The target is an antibiotic biosynthesis monooxygenase from Roseobacteraceae: MHAVTVTFRARPNDATRFLAAIQRNAALSLLREPGCKRFDVCVAPDDPATVFLYELYVDEDAFELHKTTAHFKAFDAETRDWVTEKTVSRFTLTPQAEDVA

The starting binder is a nanobody (VHH) of 121 residues: QVQLQESGGGLVQAGGSLRLSCAASRSLDSIETVNWYRQPPGMQRELVATIANSGDIKYADSVKGRFTISRDRARNTVYLQMNSLKPEDTGVYYCNAIVVEGGGTIETTYWGQGTQVTVSS

The predicted pose of the binder on its target:
């Protein structure tokens, strides 16, 4: 599977509405995109303006398709003026160690 | 991490000129692309000009022939020379920097705080 991490830094005065917008985009991505398998939203404990996303897609093409969706485009347009930094990193998810009984 | 500091904005009469500066805390050699955007009142940010590390330059059609993007590698600064200014050029001007690392797997976009440009008739 294709893993994507995103770290955002928002303007402090926009942090609350930014988090709300991210949570809506995460929910819609899971609901509407068969290729999106996981979309975790995390907030830095000491900085509400720093948000970390862990996203899983079936493959890289599914992530590229995610960026063309109406809900992603709406999120991007709504939040563009609130963000000061965005880091996107791409990974391949490796097999997990087998769980023991 | 890259810090970006815009400066040079202000109030200017139509037909006038301003030069904006975007000072980076990191060598321009390590930055893939520097862009200028502007945000007119009540509108979304729009791209104005791009300068790539390669030296490739692009402009929005609305500013071609009037605006010039350039850089000074020794000062780690990108400039936007704005000539023949019009009231519709009014807005907050932002620079951003795109840094690519990890052989292309990590892409970070940094934004400056913006500088106000007001063009009066």
């Amino acid at each position: 599977m294709h893993a994507v991490t995103v770290t955002f830094r928002a303007r402090p005065n926009d942090a609350t509405r930014f988090l709300a917008a991210i949570q809506r985009n995460a929910a819609l991505s899971l609901l509407r995109e068969p290729g999106c398998k996981r979309f975790d939203v995390c907030v830095a404990p000491d900085d509400p303006a720093t948000v970390f996303l862990y996203e899983l897609y079936v493959d890289e093409d599914a992530f590229e398709l995610h960026k063309t969706t109406a809900h992603f485009k709406a999120f991007d347009a709504e939040t563009r003026d609130w963000v000061t930094e965005k880091t996107v990193s791409r990974f391949t998810l490796t097999p997990q160690a087998e769980d023991v009984a | 991490q890259v810090q970006l500091q815009e400066s040079g904005g202000g109030l200017v009469q139509a037909g006038g000129s301003l030069r904006l500066s975007c000072a980076a805390s990191r060598s321009l050699d390590s930055i893939e692309t520097v862009n200028w955007y502007r945000q007119p009142p009540g509108m979304q940010r729009e791209l104005v000009a791009t300068i790539a590390n390669s030296g490739d330059i692009k402009y929005a059609d609305s500013v071609k022939g009037r605006f010039t993007i350039s850089r000074d590698r020794a000062r780690n600064t990108v400039y936007l020379q704005m000539n023949s200014l019009k009231p519709e050029d009014t807005g907050v001007y932002y620079c951003n920097a795109i840094v690519v690392e990890g052989g292309g797997t990590i892409e970070t976009t940094y934004w400056g705080q913006g500088t106000q440009v007001t063009v009066s008739s």

The site centres on a target strand running from Thr84 to Phe91, with Arg80 and Asp81 in a helix just before it. The nanobody's CDR3 lies along this strand, backbone to backbone: binder Thr105, Glu107 and Thr109, followed by framework Trp111, hydrogen bond to target Arg90, Val88, Lys86 and Thr84, respectively. Binder Thr108 and Tyr110 add side-chain contacts, while framework Gln39 and Arg45 engage target Asp81. Numbering is sequential along each chain and follows no antibody scheme.

All structures and changes in binding described here are computed predictions, not measurements. Each step makes one or more swaps in the template, meaning the best design so far.

## Step 1: T108V

The CDR3 swap T108V comes out behind in the prediction. Binder Thr108 rests against target Glu85 and Thr87 and hydrogen bonds to Thr87. Valine has nearly the same shape, with a methyl in place of the hydroxyl, and retains only the packing against Thr87. Binder Arg45 gains packing and a backbone hydrogen bond with target Arg80, apparently too little to offset those losses. The template keeps Thr108.

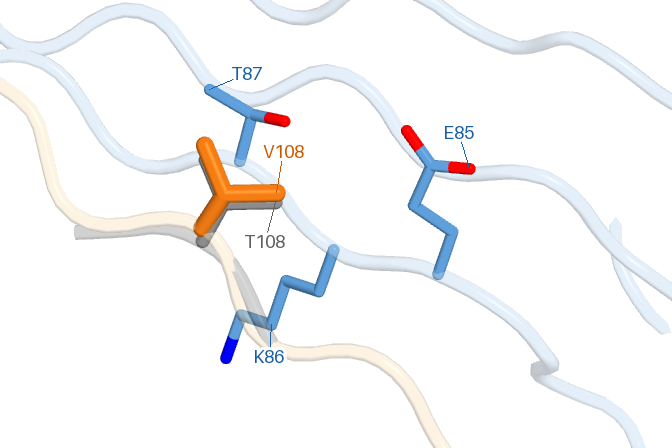
T108V, with the old side chain in gray, the new one in orange, and target Glu85, Lys86 and Thr87 in blue. Only one of the repeated predictions is pictured each time, with dashes for its possible hydrogen bonds; the text follows the consensus of the predictions, so the two can differ.

## Step 2: N53R, T105S, T108I

Combining N53R in CDR2 with T105S and T108I in CDR3 leaves the design about level with the template in silico. Binder position 53 has no lasting target contact before or after, and Ser105 preserves the backbone bond to target Arg90. Ile108, like valine, gives up the Thr87 hydrogen bond and the Glu85 contact, while binder Ile106 now settles against target Ser89. Gains and losses may cancel, and none of the swaps is kept.

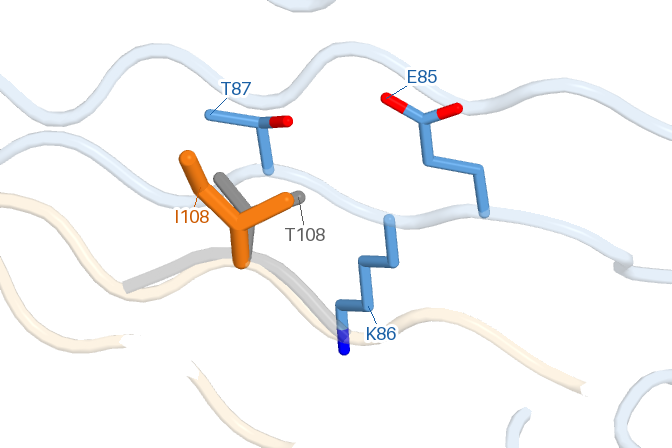
T108I beside target Glu85, Lys86 and Thr87.

## Step 3: E107V

E107V, in CDR3, finishes roughly even in the prediction, so the template is unchanged. Glutamate and valine make the same backbone hydrogen bond with target Val88, although binder Arg45 loses its packing against target Asp81. Since position 107 pairs through its main chain, its negative charge appears dispensable.

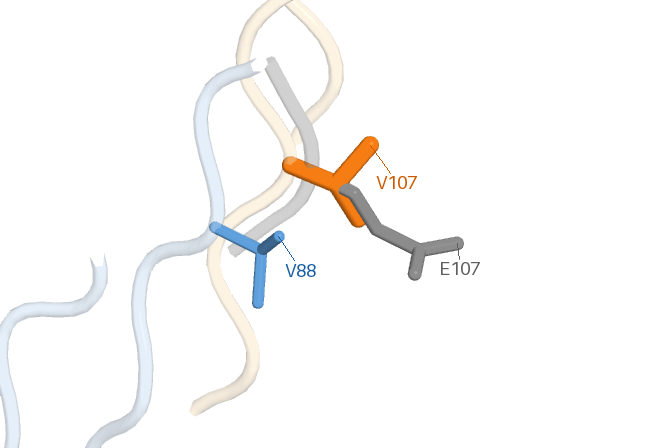
E107V next to target Val88.

## Step 4: E107W

With E107W, the design underperforms by a wide margin in silico. Binder Glu107 pairs with the backbone of target Val88, but the tryptophan variant cannot be placed reliably on the target. Given that valine is tolerated, the bulk of the indole ring is a likelier cause than the lost charge. Glu107 stays.

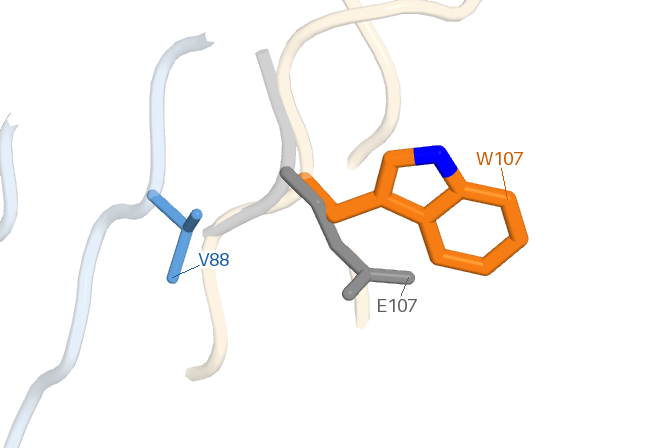
E107W near target Val88, with the variant laid onto the template's pose.

## Step 5: E107Q, T108I, T109K

Together, E107Q, T108I and T109K come out far behind in the prediction and are discarded. In the template, this CDR3 stretch bonds to target Val88, Thr87 and Lys86; the variant has no dependable binding geometry. Isoleucine removes a hydroxyl, and the other swaps make the stretch more positive near target Lys86 and Arg90. Either change could matter, but their effects cannot be separated.

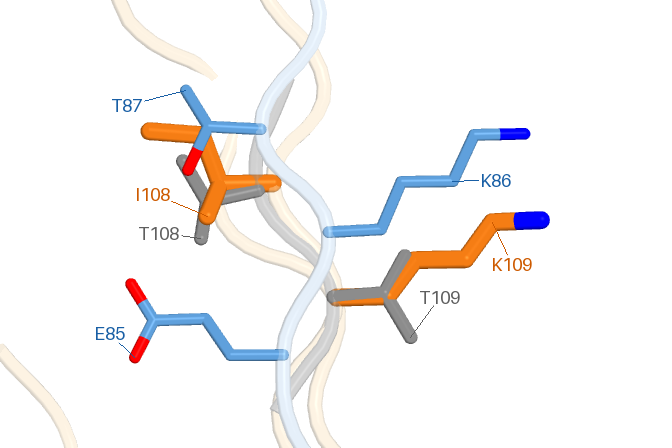
T108I and T109K overlaid on the template's pose, with target Glu85, Lys86 and Thr87.

## Step 6: T108P

T108P heavily underperforms the template in silico. Where binder Thr108 contacts target Glu85 and Thr87, the proline variant yields no trustworthy arrangement. Proline lacks both the hydroxyl and a backbone NH, and its ring restricts the main chain, which probably disturbs the pairing on either side. The swap is dropped.

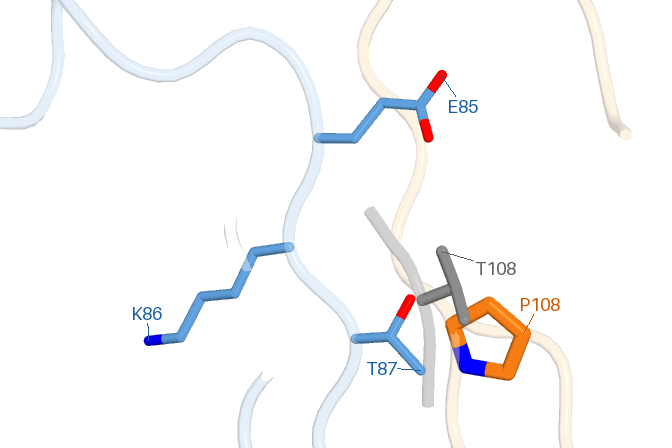
T108P with target Glu85, Lys86 and Thr87.

## Step 7: I106L

The prediction puts the CDR3 swap I106L behind the template, which stays as it is. Binder Ile106 only grazes target Thr87, Val88 and Ser89, yet with leucine the nanobody's placement becomes uncertain. Such light contacts do not explain the result. One possibility is that branching at the beta carbon, which isoleucine has and leucine lacks, helps keep this segment extended.

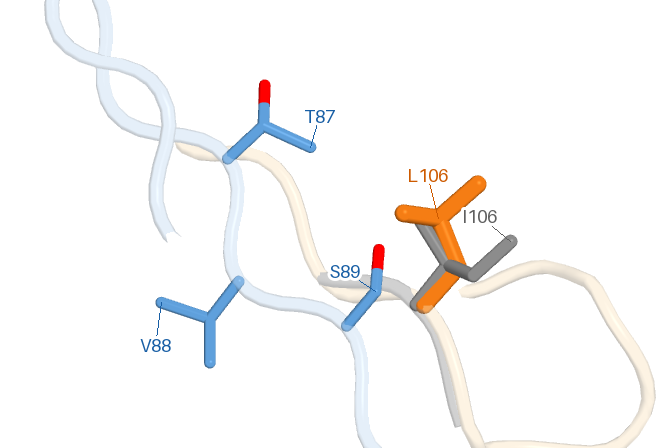
I106L alongside target Thr87, Val88 and Ser89.

## Step 8: I106P, T108N, Y110T

A variant carrying I106P, T108N and Y110T falls far behind in the prediction and is set aside. The original side chains line the target strand from Ser89 to Glu85, with binder Tyr110 leaning on Glu85. After the swaps, no clear binding mode emerges. Proline within the paired segment is a plausible culprit, though reshaping position 108 and removing the aromatic ring could also contribute.

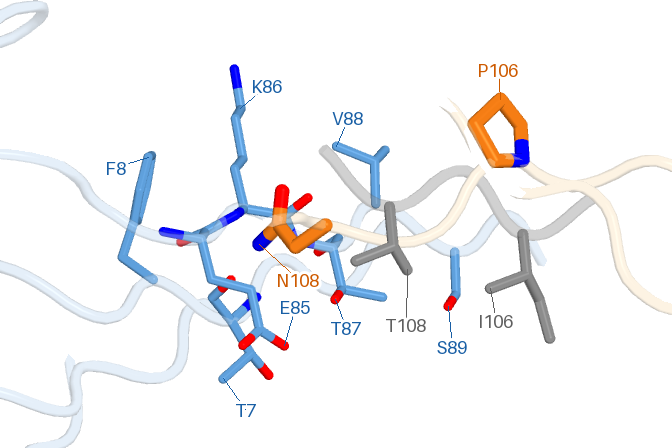
T108N and I106P superimposed on the template's pose, with target Thr7, Phe8 and Glu85 through Ser89.

## Step 9: I106P, E107D, T109S

The set I106P, E107D and T109S also underperforms severely in silico, leaving the template in place. Binder Glu107 and Thr109 normally pair with target Val88 and Lys86, but this complex is too uncertain to assign contacts. Pro106 is again suspect, although it is never tried alone. Aspartate and serine also favor strands less than the residues they replace.

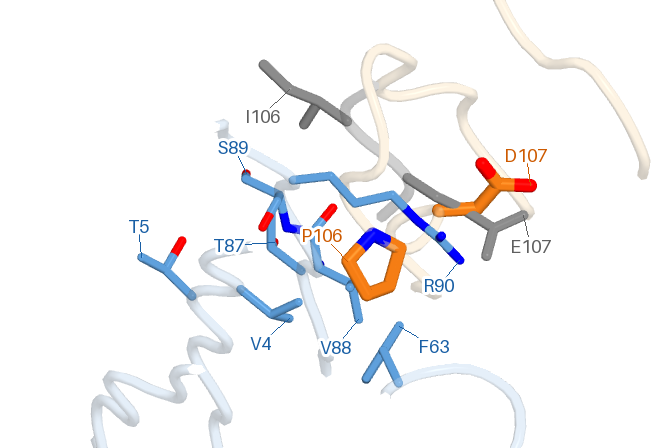
I106P and E107D laid onto the template's pose, among target residues including Phe63 and Thr87 through Arg90.

## Step 10: I106T

I106T comes out ahead in the prediction. Whereas binder Ile106 merely brushes the target strand, Thr106 forms a hydrogen bond to target Ser89. Threonine retains the beta branch that leucine lacks and adds a hydroxyl suited to a small polar neighbor, which likely accounts for the gain. The template now carries Thr106.

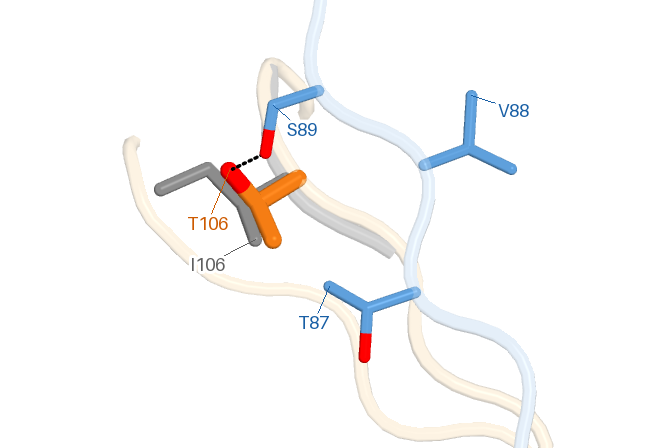
I106T beside target Thr87, Val88 and Ser89.

## Step 11: T105Q

Made on this new template, T105Q outperforms it in silico. Binder Thr105 holds target Arg90 through a backbone-to-backbone hydrogen bond. Gln105 preserves that link and adds a hydrogen bond to the Arg90 backbone, presumably because its longer side chain brings an amide within reach. Gln105 is carried forward with Thr106.

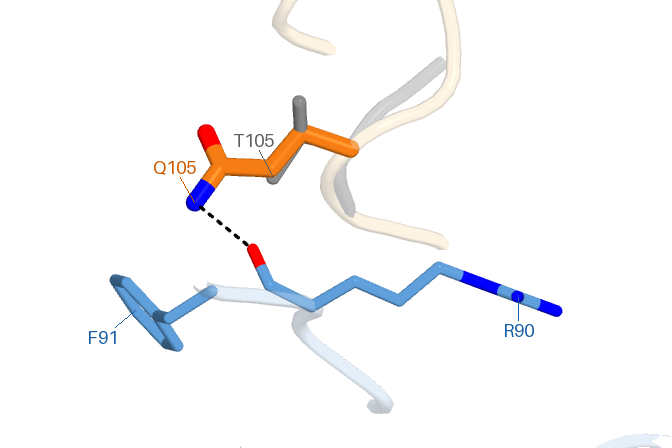
T105Q next to target Arg90 and Phe91.

## Step 12: E32K, I98L, T108S

E32K in CDR1, joined by I98L and T108S in CDR3, moves the design ahead in the prediction. Binder positions 32 and 98 make no persistent contact with the target in either form. Ser108 keeps the hydrogen bond and packing with target Thr87, though it no longer rests against Glu85. These contacts do not explain the gain, and no single swap can take the credit. All three enter the template.

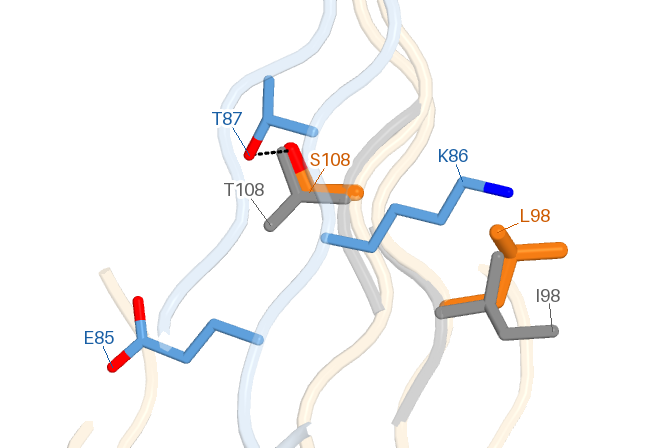
T108S and I98L, shown with target Glu85, Lys86 and Thr87.

## Step 13: E107W

Tried on the updated template, E107W again comes out far behind in the prediction and is rejected. The backbone pairing of binder Glu107 with target Val88 gives way to an unresolved placement, as in step 4. The added hydrogen bonds at binder positions 105 and 106 do not appear to make tryptophan any easier to accommodate.

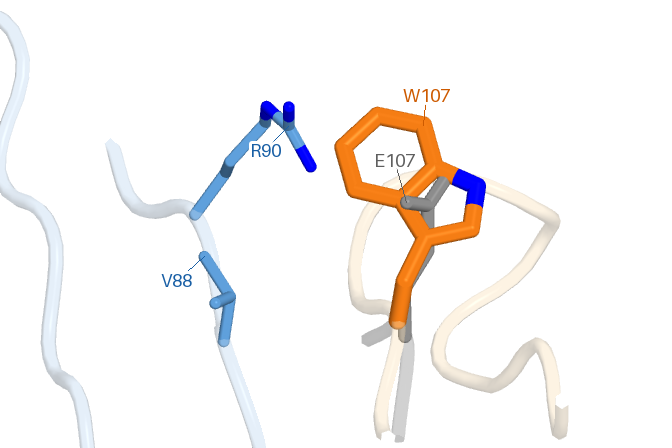
E107W overlaid on the template's pose, near target Val88 and Arg90.

## Step 14: E107Y

E107Y likewise underperforms sharply in silico, so the template retains glutamate. With tyrosine, the model finds no convincing fit in which to trace the bond to target Val88. Both aromatic replacements fare badly while valine is neutral, suggesting that this position has limited room for a large ring.

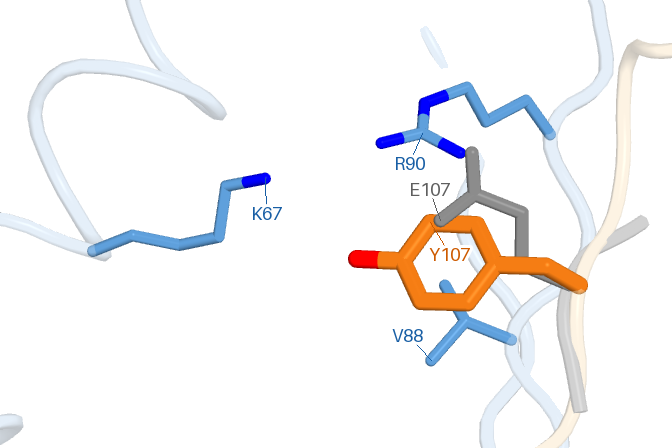
E107Y superimposed on the template's pose, with target Lys67, Val88 and Arg90.

## Step 15: G104Y, T106S, S108V

The CDR3 swaps G104Y, T106S and S108V land far behind in the prediction, and none is adopted. In the template, binder Gly104 skims target Arg90, while Thr106 and Ser108 hydrogen bond to target Ser89 and Thr87. The variant has no well-defined position on the target. Valine removes the hydroxyl at 108, serine removes the beta branch at 106, and tyrosine replaces a flexible glycine, so several causes are possible.

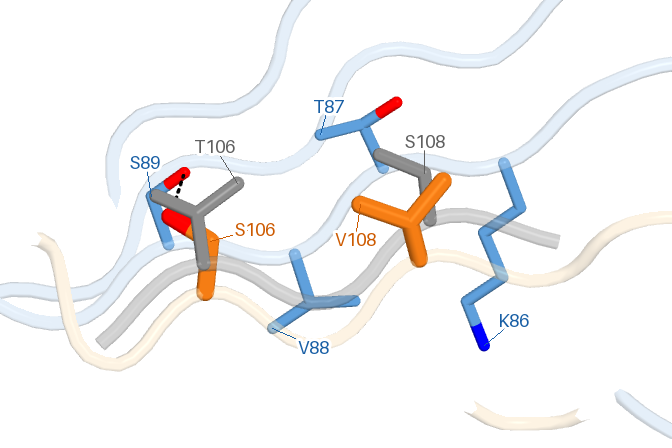
T106S and S108V along target Lys86, Thr87, Val88 and Ser89.

## Step 16: Y110F

Y110F, at the end of CDR3, performs about on a par with the template in silico. Binder Phe110 lies against target Glu85 just as Tyr110 does, which suggests that the ring supplies the contact and the hydroxyl adds little. The template keeps tyrosine.

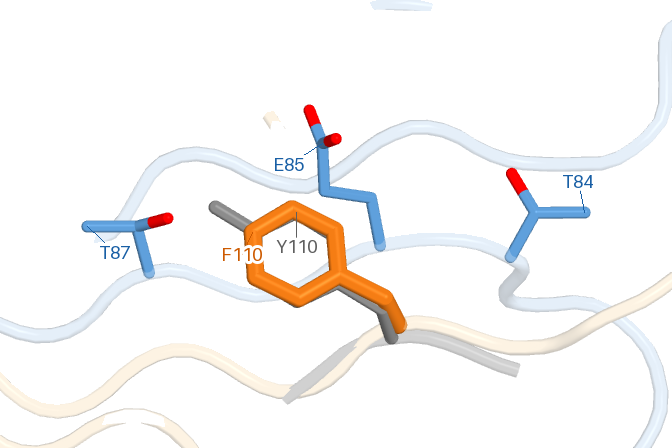
Y110F beside target Thr84, Glu85 and Thr87.

## The resulting design

The best design overall is the template from step 12: QVQLQESGGGLVQAGGSLRLSCAASRSLDSIKTVNWYRQPPGMQRELVATIANSGDIKYADSVKGRFTISRDRARNTVYLQMNSLKPEDTGVYYCNALVVEGGGQTESTYWGQGTQVTVSS

It carries E32K, I98L, T105Q, I106T and T108S, and comes out far ahead of the starting nanobody in the prediction, with a confidently modelled interface.

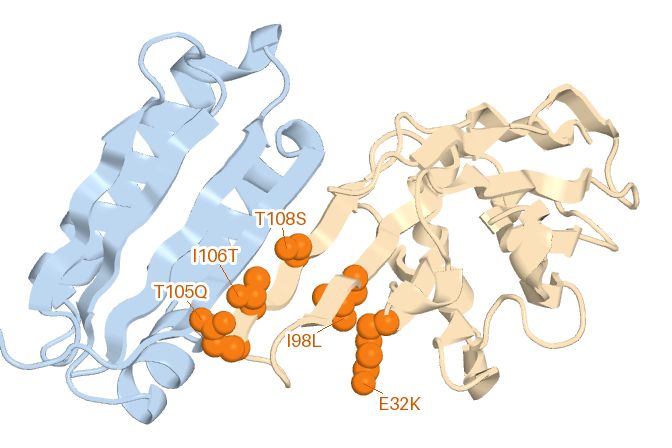
The whole final complex, with the target in pale blue, the binder in pale orange and the side chains that differ from the start as orange spheres.

## What this target wants from a binder

The predictions favor an extended binder segment paired with the target strand from Thr84 to Arg90, through the backbones of binder positions 105, 107, 109 and 111. The framework supports it at the neighboring helix: binder Gln39 hydrogen bonds to target Asp81, Gln44 hydrogen bonds to target Arg80, and Arg45 forms a salt bridge with Asp81, despite lying near the like charge of target Arg11.

Along the paired segment, the favored binder side chains are mostly polar. Glutamine at 105 reaches the backbone of target Arg90, threonine at 106 bonds to Ser89, and serine or threonine at 108 bonds to Thr87. Position 107 accepts glutamate or valine, and 110 accepts tyrosine or phenylalanine against target Glu85. Binder Thr109 is never varied alone, and Trp111, which rests on target Thr84, is never varied at all, so their preferences remain open.

The predictions argue against large aromatics at 107, leucine at 106, valine at 108, and proline at 108 or, less certainly, 106. They favor preserving the backbone pairing while adding hydrogen bonds from side chains that already lie beside the target strand.